User: The target is the biopolymer transport protein ExbD/TolR from Stenotrophomonas: MSVLVNAEGRYFINDQEVLRNDVESVKRTIVQVAGDDREQTVLLRADARTPYQAVVTVQDALGQLGFRRIAIATAPDVAQ
The starting design is a 78-residue minibinder: SSEEEKEKEVKESVLFTVKFFRELVKRGEMEPSKAKKKVLRNLKTLMDLYGVDDELIEWISKMFFEFLEMLKELEKNQ

The two are predicted to dock like this:
Amino acid sequence: MSVLVNAEGRYFINDQEVLRNDVESVKRTIVQVAGDDREQTVLLRADARTPYQAVVTVQDALGQLGFRRIAIATAPDVAQ
Amino acid sequence: SSEEEKEKEVKESVLFTVKFFRELVKRGEMEPSKAKKKVLRNLKTLMDLYGVDDELIEWISKMFFEFLEMLKELEKNQ
Repeated sequence: MSVLVNAEGRYFINDQEVLRNDVESVKRTIVQVAGDDREQTVLLRADARTPYQAVVTVQDALGQLGFRRIAIATAPDVAQ
Repeated sequence: SSEEEKEKEVKESVLFTVKFFRELVKRGEMEPSKAKKKVLRNLKTLMDLYGVDDELIEWISKMFFEFLEMLKELEKNQ
């Protein structure tokens, strides 16, 4: 599963935008996309302009949902 | 090739990760001990996900030690 937090702090789950910019809406969308699978690695993508707190918030939300394998990574198209 | 793209993505993600947590510590938004744990876990997850060779593991280890050194400098200057 891929989660993107862009420079404006907007969230995308497998390229599906989370229209409401709050953690509970992000969590609902993550559950909708992942179903019951908590074993998959989640790639949390951000760039240098992304608000740090937004990335931390999503990382914590994934942990609360029970994902054990979460990796922060850059999005090459955005990080340039 | 996909191997070159994988290596590039891993390296960029490692560099982004160490910079990201360094900035959180610098801004006083995360304790250094917590940042060290999160970076270590993140780098291990990246290595497991991409399946890295010994040369890349060594490079990643170097980036982690440099991160620890940068945190020490921040603590001295803060």
What is the site like?

Expert: It combines target strands, notably Arg69 to Thr74, with a helix bearing Tyr52, Val56, Gln59 and Asp60, and loop residues such as Asp47. All structures and outcomes here come from comparing computed models, not from measurement. Each round changes the template, the best design so far, beginning with a binder that has no reliable placement on the target.

User: If N42L were made in binder helix 2, would it lose grip?

Expert: Asn42 has no dependable contacts to go by, and the predicted grip stays about the same. The binder remains unplaced, and the template stands.

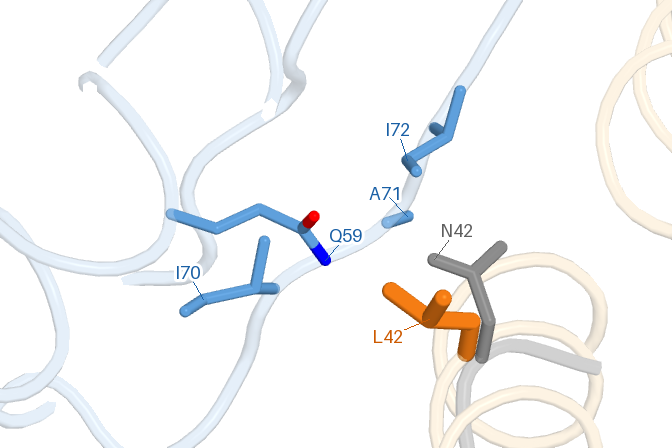
N42L beside target Ile70 and Ile72, with the old side chain gray, the new one orange and target residues blue. Only one of the repeated predictions is pictured each time, with dashes for its possible hydrogen bonds; the text follows the consensus of the predictions, so the two can differ.

User: With E23M in helix 1, does the binder become less sticky?

Expert: Glu23 likewise has no clear partners, and the variant is modelled as about equally sticky. Its position is still uncertain, so methionine is left out.

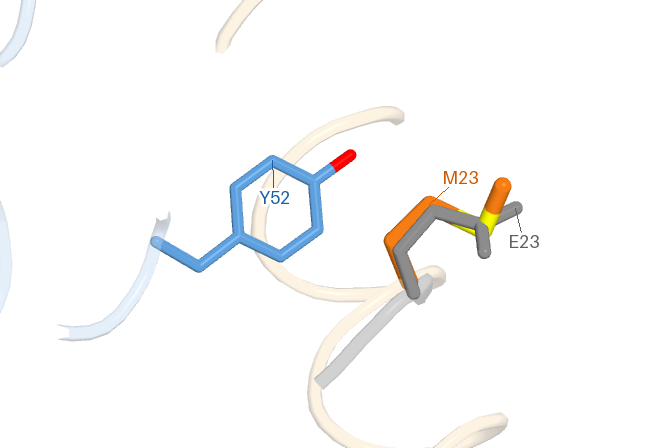
E23M with target Tyr52.

User: I need a binder at least as good as the template. Does F16L, in helix 1, clear that bar?

Expert: Phe16's partners are unknown, but yes, the variant is predicted to surpass it and becomes the template. The binder now settles into place, with Leu16 against target Ala46 and Asp47. Leucine probably fits where the rigid ring is too bulky.

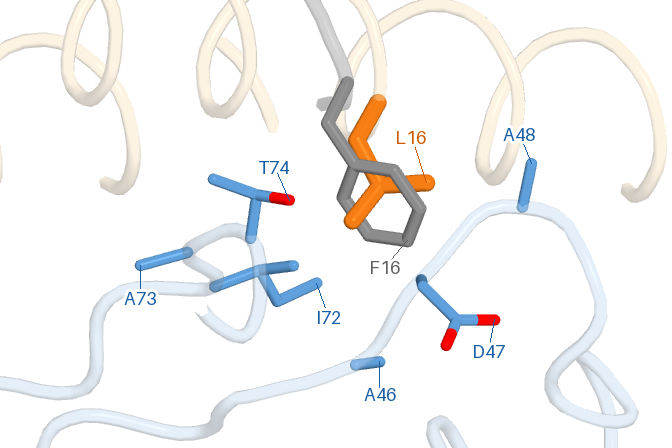
F16L with target Ala46 and Asp47.

User: Binder Arg41, in helix 2, just grazes target Arg68. Is binding preserved with R41D?

Expert: Yes, essentially preserved in the prediction, and the template stays. Asp41 finds no lasting partner. Binder Thr45 gains target Ile70 while binder Asp48 loses its salt bridge to target Arg69, perhaps an even trade.

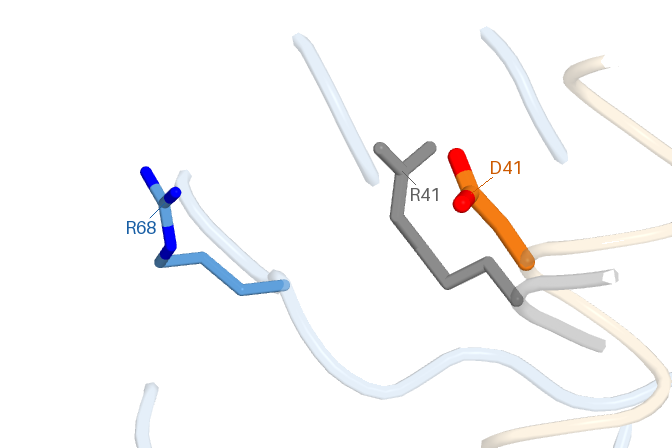
R41D with target Arg68.

User: Binder Leu16 rests on target Ala46 and Asp47, and Lys38 in helix 2 brushes target Gln59 and Asp60. Would L16Y/K38R lose grip?

Expert: Yes, its predicted grip loosens, so neither change is kept. Yet Tyr16 adds target Ile72, Thr74 and a hydrogen bond to Asp47's backbone, while Arg38 bonds to target Gln59 and Asp60. Binder Glu12 and Phe20 each lose a partner, though Phe20 gains another. Crowding by the ring is plausible, but the changes aren't separated.

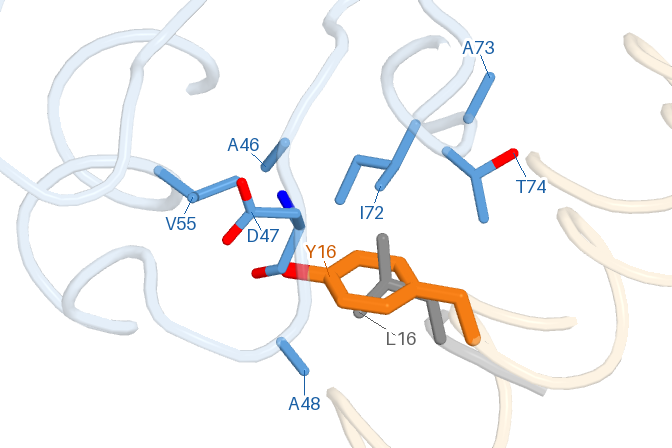
L16Y with target Ala46, Asp47, Ile72 and Thr74.

User: L16K/E29N changes that leucine and the binder's loop residue Glu29, which skims target Tyr52 and Gln53. Is it less sticky?

Expert: Yes, far less sticky by prediction, with no reliable placement, and it is dropped. Burying lysine's charge in leucine's spot is the likely cost, though Asn29 may contribute.

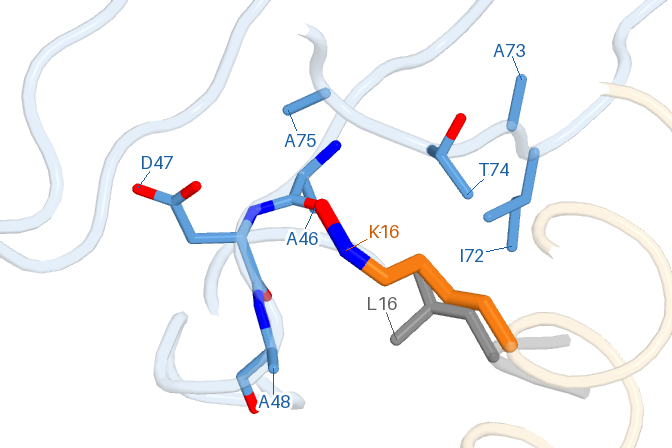
L16K with target Ala46, Asp47 and Ile72.

User: Binder Asn42 now lies against target Ala71 and Ile72, hydrogen bonding to the latter's backbone. Does N42I at least match the template?

Expert: No, it is predicted to fall far short, leaving the binder unplaced. Isoleucine's side chain cannot hydrogen bond, and its branching may crowd the strand. Asparagine stays.

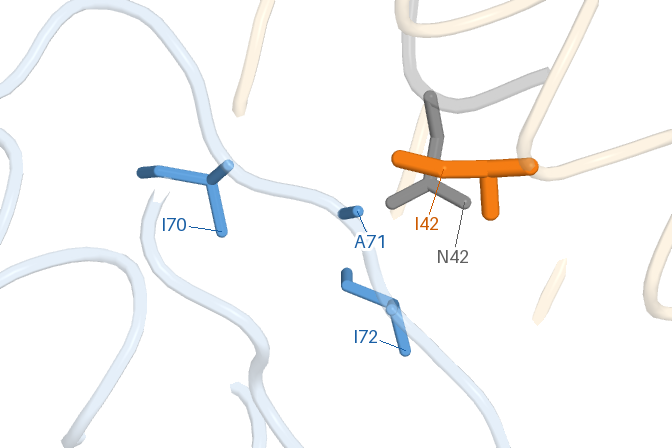
N42I with target Ile70, Ala71 and Ile72.

User: In binder helix 1, Ser13 touches target Ala73 and bonds to Thr74's backbone. In helix 2, Thr45 meets target Arg69 and Ala71. Does S13E/T45V preserve binding?

Expert: No, predicted binding is greatly reduced, no clear arrangement survives, and the pair is discarded. Glutamate may be too long and charged for serine's place, but valine also removes a hydroxyl, so either could be responsible.

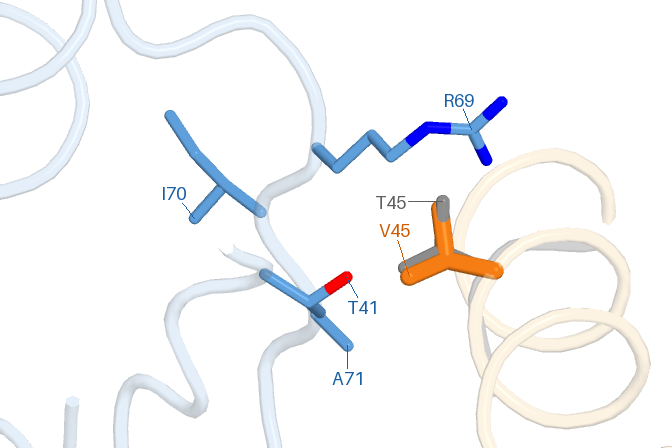
T45V with target Arg69, Ile70 and Ala71.

User: Would S13Q alone, replacing that serine beside target Ala73 and Thr74, lose grip?

Expert: Yes, the modelled grip loosens sharply, and placement is again uncertain. Glutamine is neutral and can hydrogen bond, so size seems to be the problem. Serine remains.

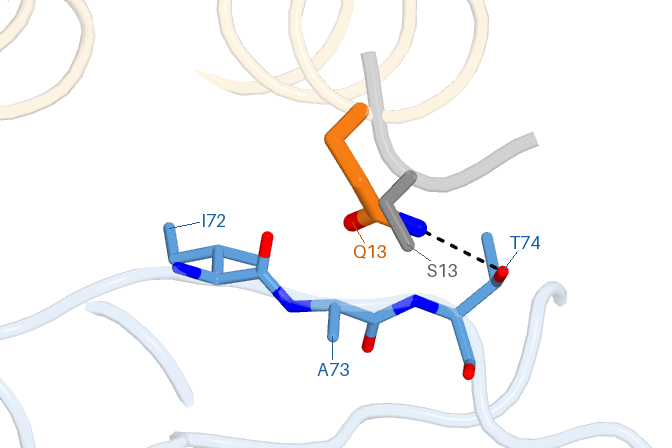
S13Q with target Ile72, Ala73 and Thr74.

User: Does L16I, at the contact with target Ala46 and Asp47, make the binder less sticky?

Expert: No, it is expected to be about equally sticky, and the template keeps leucine. Ile16 holds the same partners, suggesting either medium aliphatic shape fits. Binder Lys19 gains a hydrogen bond to target Ala48's backbone, while binder Thr45 leaves target Arg69.

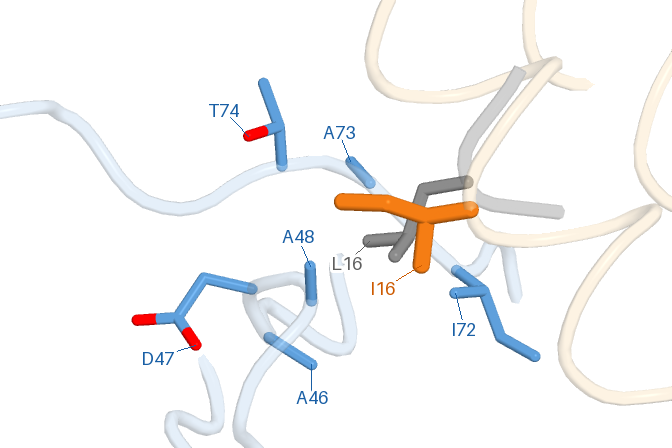
L16I with target Ala46, Asp47 and Ala48.

User: Phe20 in binder helix 1 contacts target Ala46, Tyr52, Val55 and Ile72. Does F20I clear the template's bar?

Expert: Yes, it is predicted to surpass it by far and becomes the template. Ile20 touches only target Tyr52 and Ile72, and binder Arg27 leaves Tyr52, but binder Met30 and Thr45 gain target Val56 and Ile70, respectively. The smaller hydrophobic side chain probably lets the rest of the binder seat better.

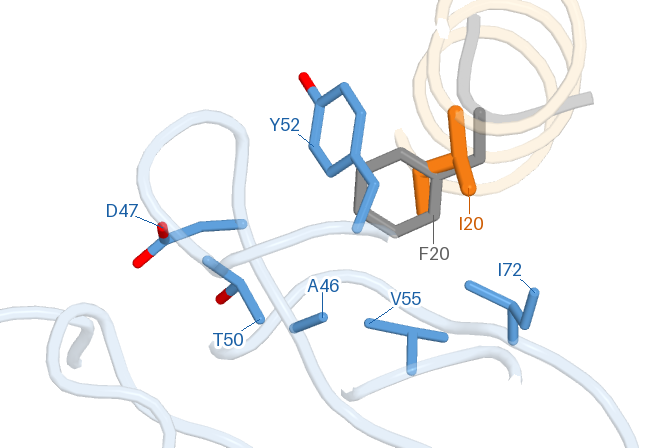
F20I with target Ala46, Tyr52, Val55 and Ile72.

User: Is binding preserved with N42F, replacing the asparagine bonded to target Ile72's backbone?

Expert: No, computed binding is reduced, and the template stands. Phe42 lies against target Gln59, Ile70 and Ile72, but the hydrogen bond goes and binder Ile20 loses Ile72. The added packing apparently cannot repay those losses.

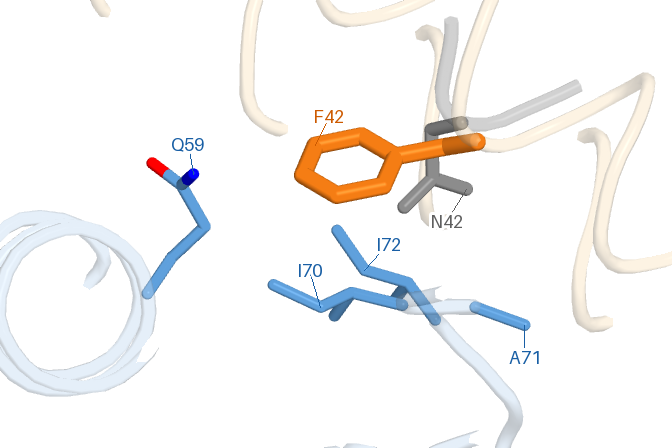
N42F with target Gln59, Ile70 and Ile72.

User: Glu9 in binder helix 1 forms a salt bridge with target Arg45, and Leu49 in helix 2 touches target Thr41. Would E9Q/L49Y lose grip?

Expert: No, its predicted grip tightens, and both changes join the template. Gln9 hydrogen bonds to target Thr74's backbone and side chain, Tyr49 spans target Thr41 and Leu43, and binder Leu16 gains target Ile72. An amide that both donates and accepts hydrogen bonds may help, as may the broader ring.

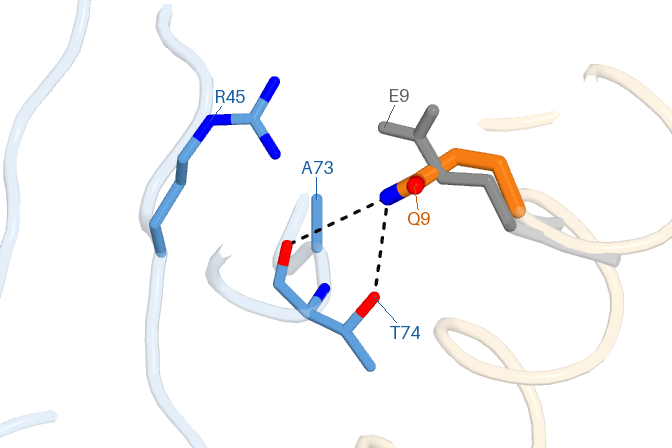
E9Q with target Arg45, Ala73 and Thr74.

User: Leu24 in binder helix 1 sits on target Tyr52 and Gln53, while binder Tyr49 covers target Thr41 and Leu43. Is L24A/Y49L less sticky?

Expert: No, about equally sticky in the model, so the template is unchanged. Ala24 keeps only target Tyr52 and Leu49 only Thr41, and binder Met30 and Lys38 lose contacts too. However, binder Arg27 and Glu29 now engage target Tyr52, which may compensate.

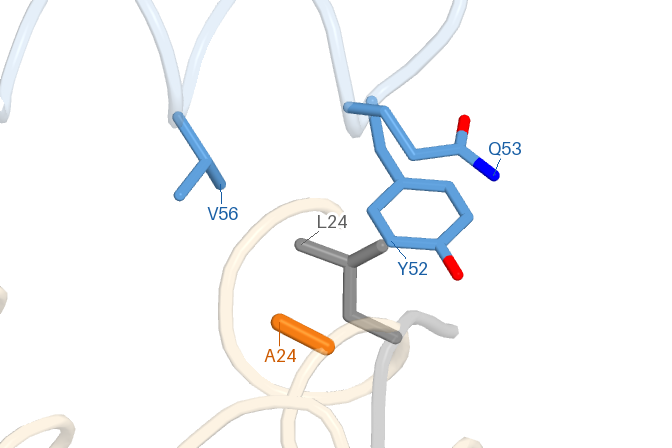
L24A with target Tyr52, Gln53 and Val56.

User: L24A/N42F trims the same leucine and replaces the asparagine bonded to target Ile72. Does it measure up to the template?

Expert: No, it is predicted to fall short and is set aside. The new contacts with target Tyr52 recur, but Phe42 again packs without the backbone bond, and binder Ile20 loses target Ile72. This resembles N42F alone, making phenylalanine the likelier cause.

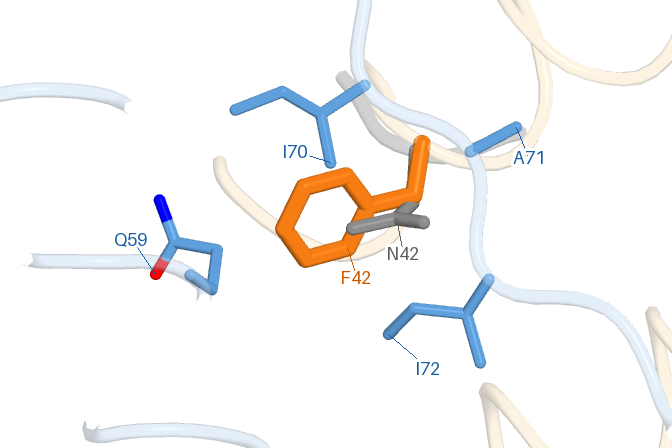
N42F with target Gln59, Ile70, Ala71 and Ile72.

User: Arg27 in binder helix 1 hardly reaches target Tyr52, while binder Asn42 touches and bonds to target Ile72. Is binding preserved with R27Y/N42S?

Expert: Preserved and improved, according to the prediction, making this the template. Ser42 keeps the backbone bond, Tyr27 has no stable target partner, and binder Leu16 and Ile20 both lose target Ile72. Serine may supply the bond with less bulk, but the contacts don't explain the gain or show which change earns it.

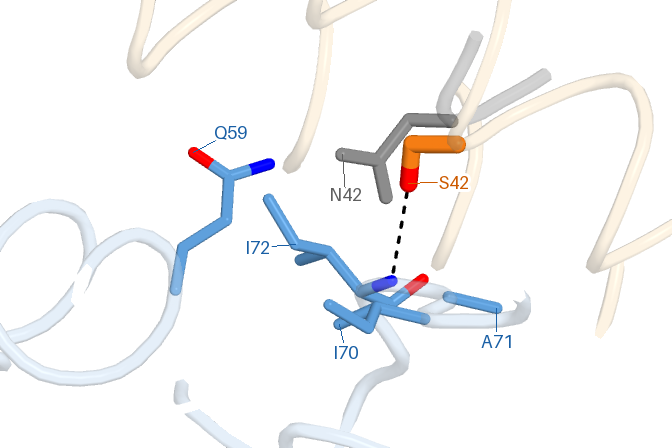
N42S with target Ala71 and Ile72.

User: Binder Lys38 now hydrogen bonds to target Gln59 and forms a salt bridge with Asp60. Would K38N lose grip?

Expert: Yes, its grip is expected to loosen, so lysine stays. Asn38 only grazes target Gln59, and binder Glu29 loses its hydrogen bond to target Gln53. Asparagine probably lacks the reach and positive charge this patch favors.

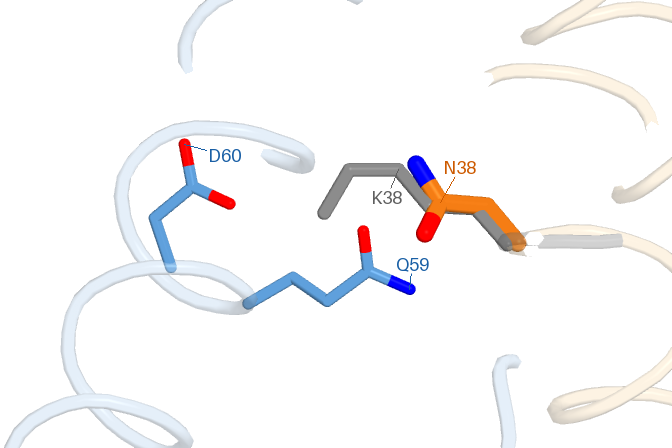
K38N with target Gln59 and Asp60.

User: Binder Ile20 meets target Tyr52 and Val55, and binder Glu23 also leans on that tyrosine. Is I20R/E23Q less sticky?

Expert: Yes, it is modelled as far less sticky, without a dependable placement, and is dropped. Arginine's charge in a hydrophobic patch is the likelier cause, though Gln23 isn't tested alone.

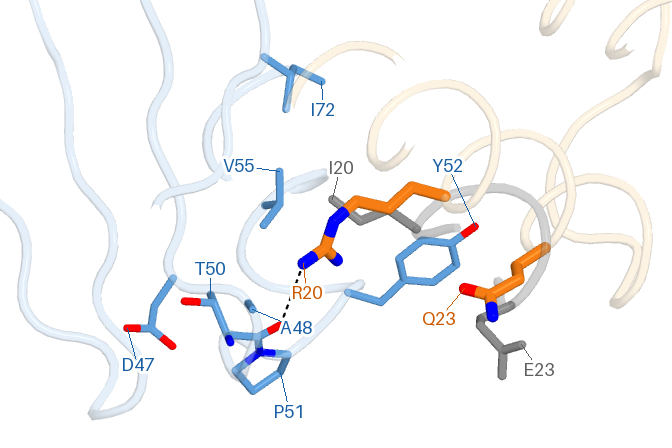
I20R/E23Q with target Tyr52, Val55 and Ile72.

User: Does Y49L alone, removing the ring over target Thr41 and Leu43, clear the template's bar?

Expert: No, it falls short in the prediction, and tyrosine stays. Leu49 touches target Thr41 but misses Leu43, so the ring's reach probably matters. The earlier tie for L24A/Y49L may reflect compensation from Ala24 or the different template.

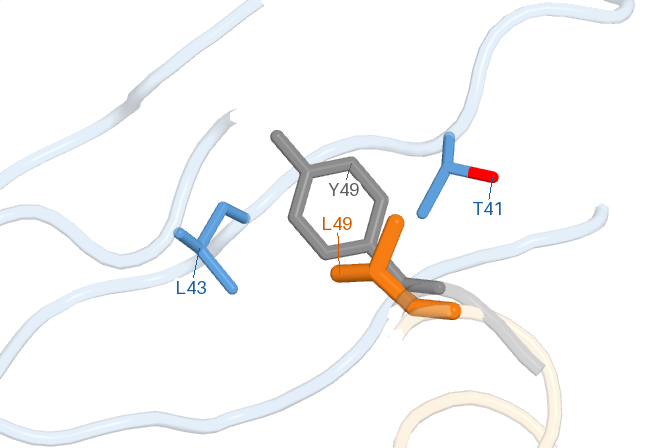
Y49L with target Thr41 and Leu43.

User: Which design comes out best overall?

Expert: The one carrying E9Q/F16L/F20I/R27Y/N42S/L49Y, which has a confidently modelled interface and is predicted to bind far better than the start: SSEEEKEKQVKESVLLTVKIFRELVKYGEMEPSKAKKKVLRSLKTLMDYYGVDDELIEWISKMFFEFLEMLKELEKNQ

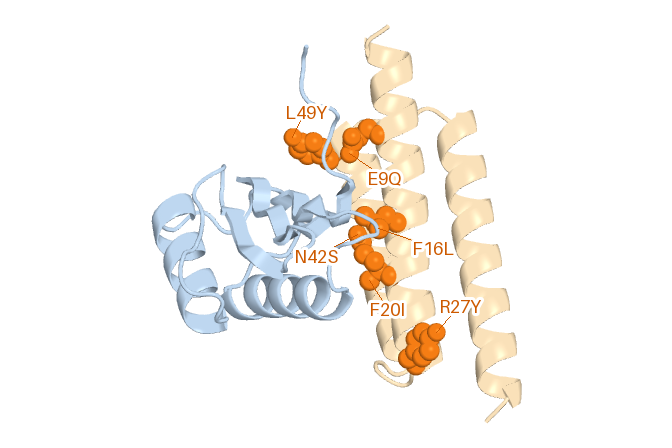
The final complex, with the target pale blue, the binder pale orange and side chains that differ from the start as orange spheres.

User: What does this target want from a binder?

Expert: The predictions favor medium aliphatic side chains in binder helix 1: leucine or isoleucine at 16 against target Ala46 and Asp47, and isoleucine at 20 against target Tyr52 and Val55. Binder Phe21, Leu24 and Met30 extend that packing along the target helix, though Leu24 may be dispensable.

Along the target strand, they favor compact polar groups, with binder Ser13 and Ser42 bonding to the backbone of target Thr74 and Ile72. Binder Gln9 also bonds to Thr74, although its benefit is never isolated. Around this core, they favor a long positive side chain at binder 38 facing target Asp60 and tyrosine at 49 reaching target Leu43, with binder Thr45 and Asp48 meeting target Arg69.

They argue against rings at binder 16 and 20 and probably against charges there, as well as longer side chains at 13, bulky hydrophobic ones at 42 and a short neutral one at 38. A side chain that touches more of the target does not necessarily improve predicted binding.